Reworking a nanobody against a bacterial CRISPR-associated protein

The target was a bacterial CRISPR-associated protein: MKKMFLIFSHSLTQSQREDAVSNFGIDEFVTLPDELKKIWASIPPEAKSIRLCVDKIAEWIKQNSSQGDYVLVQGDFGATLLIVDFCFENGLIPVYSTTARDADEKTFADGTVKVQRTFKHVRFRKYERWK

The starting nanobody, numbered sequentially along its chain, was: QVQLQESGGGLVQPGGSLRLSCAASGFTERIVYMSWVRQAPGEGREWVSDIEVDSDDKYYADSVKGRFTIARDNVKNTLYLLMDSLKSDDTAVYYCAREAISSTGISITIYWGQGTQVTVSS

Predicted structure:
Amino acid sequence: MKKMFLIFSHSLTQSQREDAVSNFGIDEFVTLPDELKKIWASIPPEAKSIRLCVDKIAEWIKQNSSQGDYVLVQGDFGATLLIVDFCFENGLIPVYSTTARDADEKTFADGTVKVQRTFKHVRFRKYERWK
Amino acid sequence: QVQLQESGGGLVQPGGSLRLSCAASGFTERIVYMSWVRQAPGEGREWVSDIEVDSDDKYYADSVKGRFTIARDNVKNTLYLLMDSLKSDDTAVYYCAREAISSTGISITIYWGQGTQVTVSS
């Protein structure tokens, strides 16, 4: 049983769900509880240190994860770095979504078809350590 | 115990038609997506089609648009894939899947059927 923790502000797209299942064998997606989701979405830009608020998220991940679980983490650059470092220290696999520009055709329940220009998910890429 | 059981696969000639069914039972969690996914020998999984349950919005892979139709029967708790104009490239094991959200709303679990073989061959 392999989990992917979703530490980012958006819902997964179809291609993201497909990629996670097909390439990482994910069986379960886990989002943050609402309180922690609000913290992640609103990392205070005026704070000199963000360790205390990010630590709440890291602690929650630690208590709910198992070694080898995946963590999709995207957001504030400093907060992301802290969570990525935490993942490496705790046997978790931090990843991010790469995107490319695309035009997509969508058929709606009423039968209409629209072409929309979007950024489409290409792959989940593992964060890498320099050393 | 949650169960997904596919049926309706088989051997068919190019240009033929099949209807796949996926009967579901034992689900107590709210379903957010219902999907058909196929895997050909030596290849990765391809999402063929899905329904977003709340909106009834449907997705089709480019490879099947205009030939396949996804449908559901909520009374029978059954998902269908109507396959027309079948090609040899459609040969694969077809799985149904459901994505169910937990009562707390923080977890989405993917449930898979056992698969049904579709073979398109002259």

All structures and outcomes here were computed predictions, and none was confirmed by experiment.

The first round made the replacement I108->V in the binder's CDR3, and the predicted outcome was improved engagement of the target. Both residues formed a backbone hydrogen bond with target F29. With valine, binder I110 settled against target D27, while binder E99 and S107 lost their packing against target R17 and E28, respectively. The smaller side chain may have let the loop sit differently, though the contacts gave no clear explanation. V108 was kept.

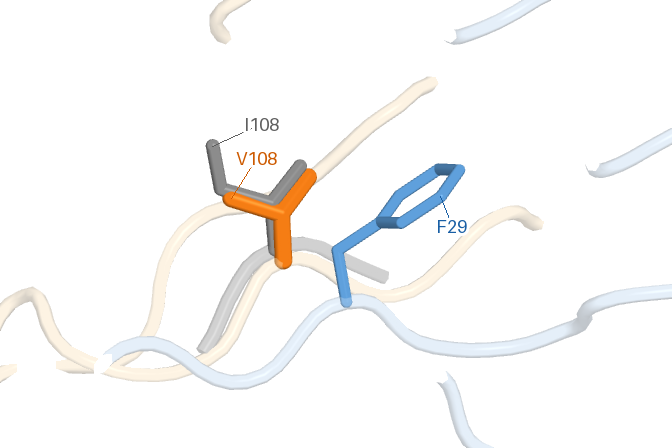
I108->V beside target F29, with the old side chain in gray, the new one in orange and the target in blue. In every panel, a dashed line is a polar contact in that particular model; the text follows the consensus of the predictions, so the two can differ.

Next, V108->T with T109->R in CDR3 was neither a gain nor a loss in predicted binding relative to the best design so far. Threonine preserved the backbone bond to target F29. Binder T109 had only grazed target D27 and E28, whereas arginine reached target M1 and formed a salt bridge with E28. Binder D50 and S107 gained packing, but I110 lost its own against target D27. The added contacts brought no net benefit, and neither replacement was kept.

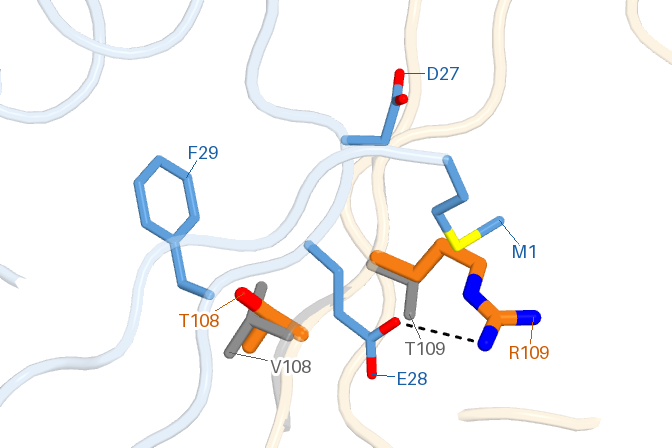
V108->T and T109->R with target M1, D27, E28 and F29.

A variant combining Y59->E in CDR2 with I106->N and S107->M in CDR3 was modelled as a far weaker binder and dropped. Binder Y59 had rested against target Q14, I106 had made backbone hydrogen bonds with target T31, and S107 had hydrogen bonded to target E28. The variant could not be placed reliably on the target, and the loss could not be assigned to any one replacement.

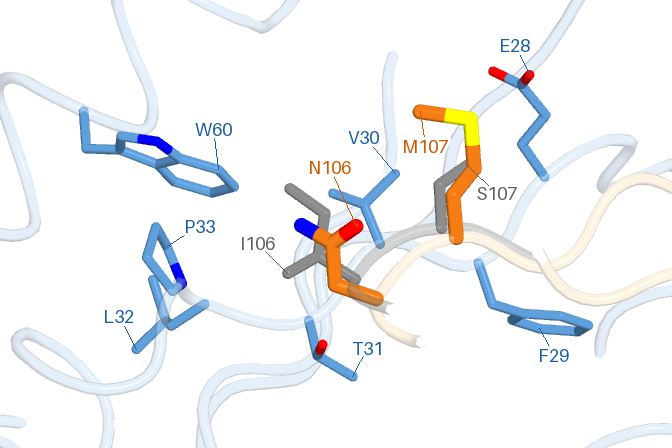
I106->N and S107->M with the target stretch from E28 to P33 and target W60.

Checked in silico, E99->I with T109->K in CDR3 looked like a downgrade. Lysine lay against target E28, which threonine had only brushed. Isoleucine, however, gave up the salt bridge from binder E99 to target R17, and the bridge from binder D50 to the same arginine disappeared too. Leaving that positive charge without either acidic partner was the likely cost. The pair was discarded.

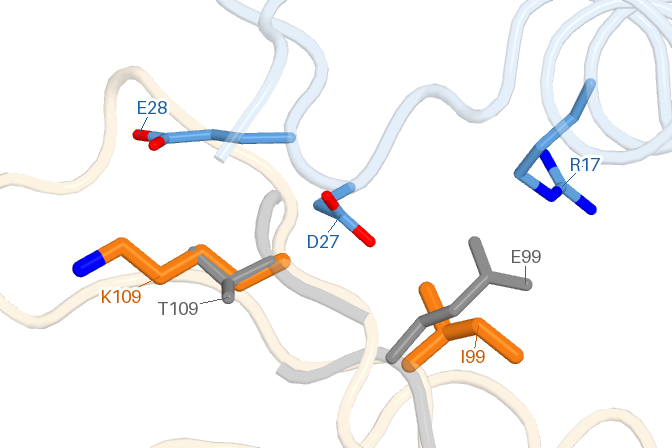
E99->I and T109->K with target R17, D27 and E28.

For I110->D in CDR3, the predicted call was sharply reduced binding. Isoleucine had both packed against target D27 and bonded to its backbone, while the variant had no trustworthy pose. Aspartate would remove a hydrophobic side chain and put a negative charge beside an acidic target residue, either of which could have hurt. I110 stayed.

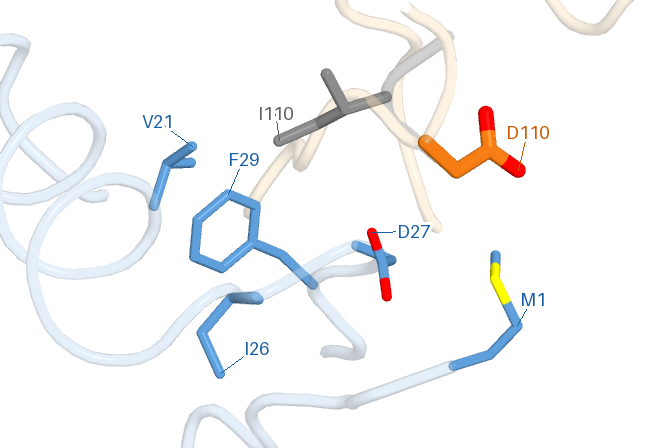
I110->D laid onto the earlier design's pose, with target M1, V21, I26, D27 and F29.

With Y33->D in CDR1 and I110->H in CDR3, affinity was estimated to be far below that of the best design so far. Binder Y33 had lain against target R17, and I110 against target D27. No dependable complex emerged with both changed, so their effects could not be separated, and neither was retained.

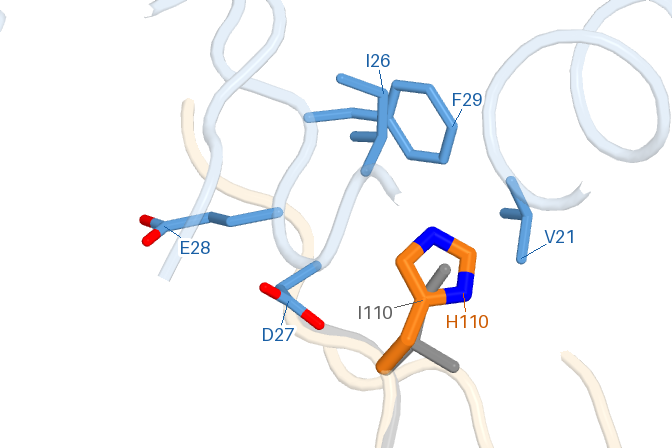
I110->H laid onto the earlier design's pose, with target V21 and I26 through F29.

The computed outcome of I101->L with V108->I, both in CDR3, was essentially unchanged engagement. Neither residue at binder position 101 held a steady target contact, and position 108 kept its backbone bond to target F29. Binder S107 gained packing against target E28 and V30, while I110 lost its packing against target D27. Undoing the first replacement thus cost nothing evident alongside L101, but the best design so far stayed as it was.

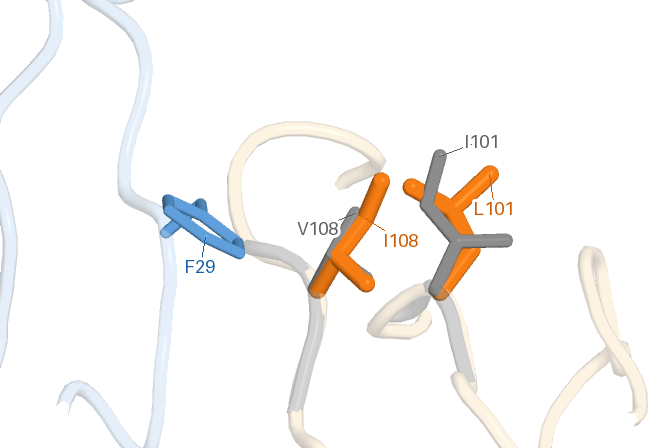
I101->L and V108->I with target F29.

In terms of predicted binding, Y33->L and S35->W in CDR1 with E99->Q in CDR3 was a large step backward. All three original residues sat around target R17: Y33 packed against it, S35 skimmed it and E99 paired with its charge. The variant had no reliable placement and was dropped. Removing a ring and a charge while adding bulk plausibly spoiled the arginine's surroundings.

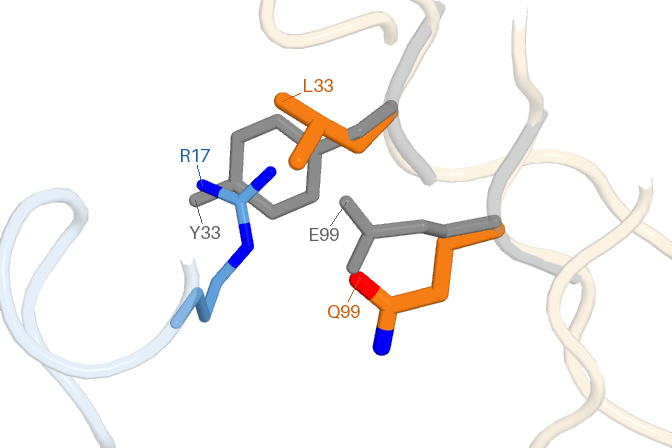
Y33->L and E99->Q laid onto the earlier design's pose, with target R17.

Modelled with the target, the variant carrying D50->N in CDR2 and E99->M and S107->Y in CDR3 appeared to bind more weakly. Asparagine kept the hydrogen bond to target Q14 and removed a negative charge near target E18, but both salt bridges to target R17 were lost. Methionine packed against that arginine instead, and binder Y33 hydrogen bonded to it. Tyrosine at 107 traded serine's hydrogen bond to target E28 for packing against E28 and V30, while binder T109 gained a bond to E28. These neutral contacts apparently did not make up for the charge pairs, and the set was discarded.

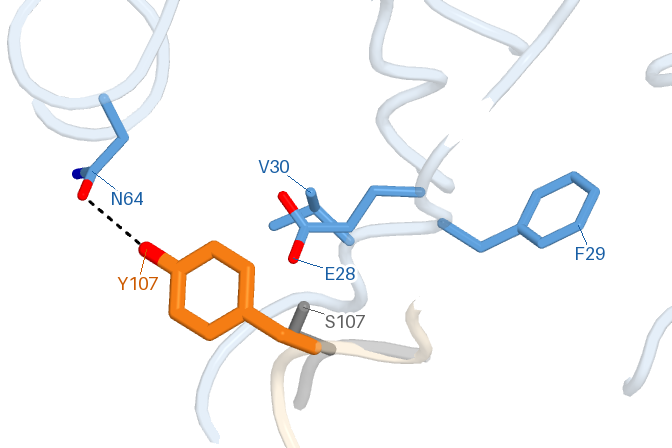
S107->Y with target E28, F29, V30 and N64.

Tested alone in silico, Y33->D looked like a severe downgrade. The tyrosine that had packed against target R17 was gone, and no convincing pose remained. An acid near an arginine can sound attractive, but binder D50 and E99 already supplied that charge. The aromatic ring probably offered a surface for the arginine that aspartate could not provide. Y33 stayed.

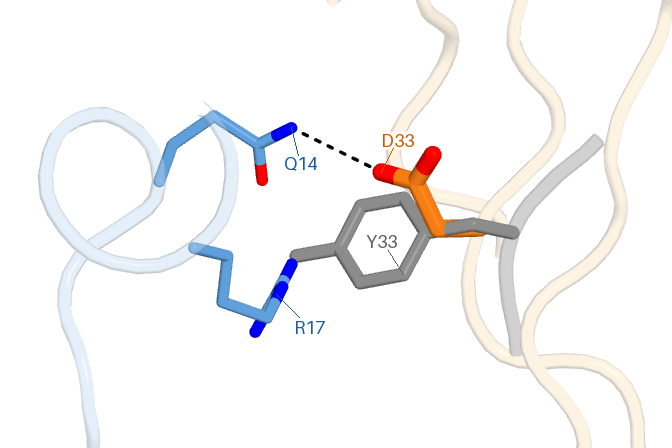
Y33->D with target Q14 and R17.

For I101->L, T104->S and T109->R together in CDR3, the prediction was enhanced binding. Binder positions 101 and 104 had no persistent target contact before or after. Arginine at 109 replaced threonine's glancing contacts with packing against target M1, this time without a salt bridge, and binder S107 gained packing against target E28. R109 was the most visible change, but it and L101 had each appeared in a neutral round, so no single replacement could take the credit. All three were carried forward.

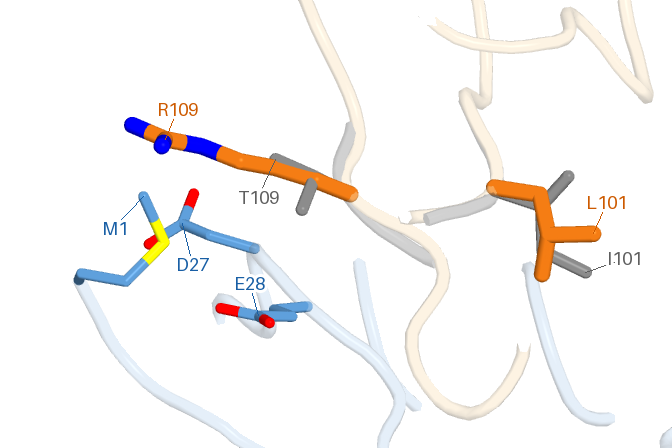
I101->L and T109->R with target M1, D27 and E28.

The affinity of the S107->W variant was estimated to be far lower than that of this updated design. Serine had hydrogen bonded to target E28 and packed against E28 and V30. Tryptophan kept the packing and extended it to target K3 and N64, but lost the hydrogen bond. A rigid, mostly nonpolar ring may have suited this largely polar patch poorly, however much of it the ring covered. It was not kept.

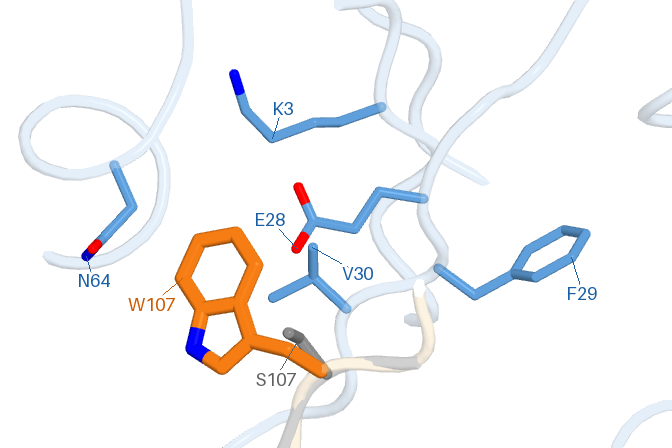
S107->W with target K3, E28, F29, V30 and N64.

The predicted outcome of Y59->V, E99->D and V108->E was a large loss of engagement. Valine gave up tyrosine's contact with target Q14. Aspartate at 99 preserved the salt bridge to target R17, and glutamate at 108 added another while still bonding to the backbone of target F29. Lost packing or crowded negative charges could have outweighed the extra bridge, though the round did not distinguish them. All three were dropped.

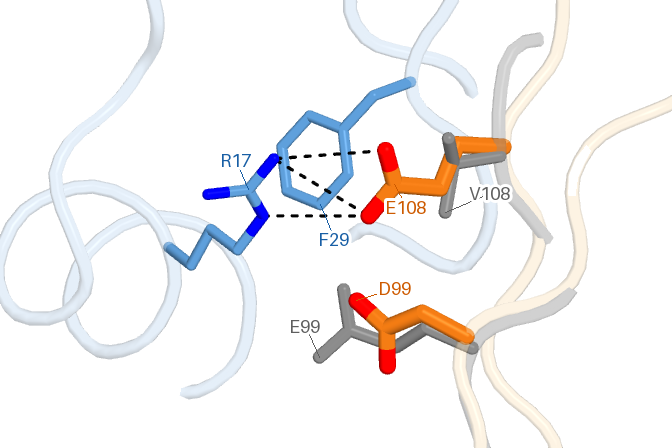
E99->D and V108->E with target R17 and F29.

In computed binding, G105->P in CDR3 was a step backward from the best design so far. Glycine had scarcely met target T31, whereas proline pressed against target V30 and W60. The contacts did not explain the loss, but proline restricts the backbone, and the loop may have needed glycine's freedom. G105 stayed.

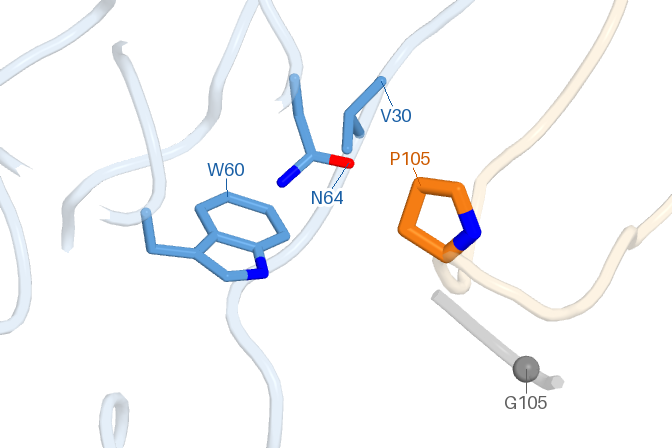
G105->P with target V30, W60 and N64, with the old binder laid onto the new pose.

The variant with I106->Y and S107->R in CDR3 was modelled as a stronger binder. Tyrosine kept the backbone pairing with target T31, lost a further hydrogen bond to it, and lay against target P33 where isoleucine had touched W60. Arginine kept serine's packing against target E28 and V30, replaced the E28 hydrogen bond with a salt bridge, and hydrogen bonded to target N64. Binder Y59 also gained a hydrogen bond to target Q14. A ring against proline and a flexible cation beside glutamate both made chemical sense, and the two were carried forward together.

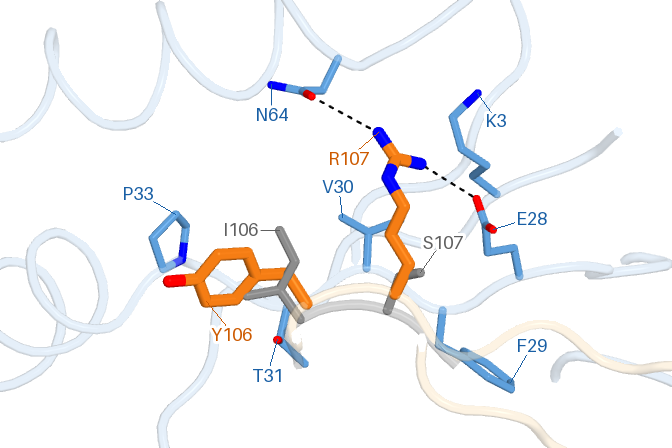
I106->Y and S107->R with target K3, E28 through T31, P33 and N64.

Checked computationally, D50->L and Y59->L in CDR2 with R107->S in CDR3 looked like a downgrade. Leucine at 50 lost the salt bridge to target R17, and leucine at 59 lost hold of target Q14. Serine still hydrogen bonded to target E28 but lacked arginine's salt bridge and its reach to target N64. Binder W47 also lost a backbone hydrogen bond with target E18. Any of these polar losses could have contributed, and the variant was discarded.

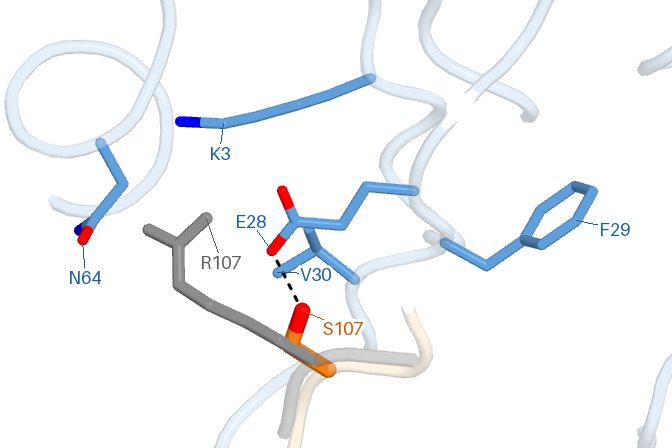
R107->S with target K3, E28, F29, V30 and N64.

The best design overall carried I101->L, T104->S, I106->Y, S107->R, I108->V and T109->R. It had a confidently modelled interface and was predicted to bind far better than the starting nanobody.

Its sequence was: QVQLQESGGGLVQPGGSLRLSCAASGFTERIVYMSWVRQAPGEGREWVSDIEVDSDDKYYADSVKGRFTIARDNVKNTLYLLMDSLKSDDTAVYYCAREALSSSGYRVRIYWGQGTQVTVSS

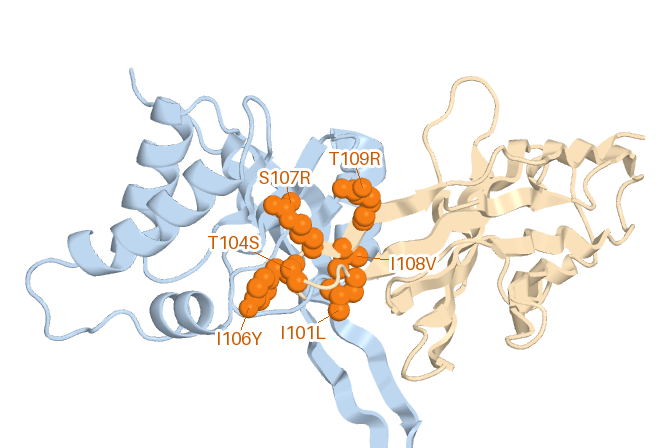
The final complex, with the target in pale blue, the binder in pale orange and side chains that differ from the start as orange spheres.

The predictions favored a binder that surrounded target R17 with an aromatic ring at position 33 and acids at 50 and 99. Tyrosine at binder position 59 covered target Q14, while framework residues R45, W47 and W112 met the helical target residues E18, V21 and S22. Those framework positions were never varied.

They also favored a CDR3 running along the target's strand, with the backbones of binder positions 106, 108 and 110 bonded to target T31, F29 and D27. The preferred side chains there were tyrosine, a compact valine and a hydrophobic isoleucine. Between them, arginines at 107 and 109 reached target E28, N64 and M1, although Y106, R107 and R109 were supported only in combinations.

The clearest things to avoid, each predicted to weaken binding on its own, were aspartate at binder position 33 or 110, tryptophan at 107 and proline at 105. Combinations that removed the acids around target R17, added another at 108 or replaced binder Y59 also fared poorly, even when they made new contacts.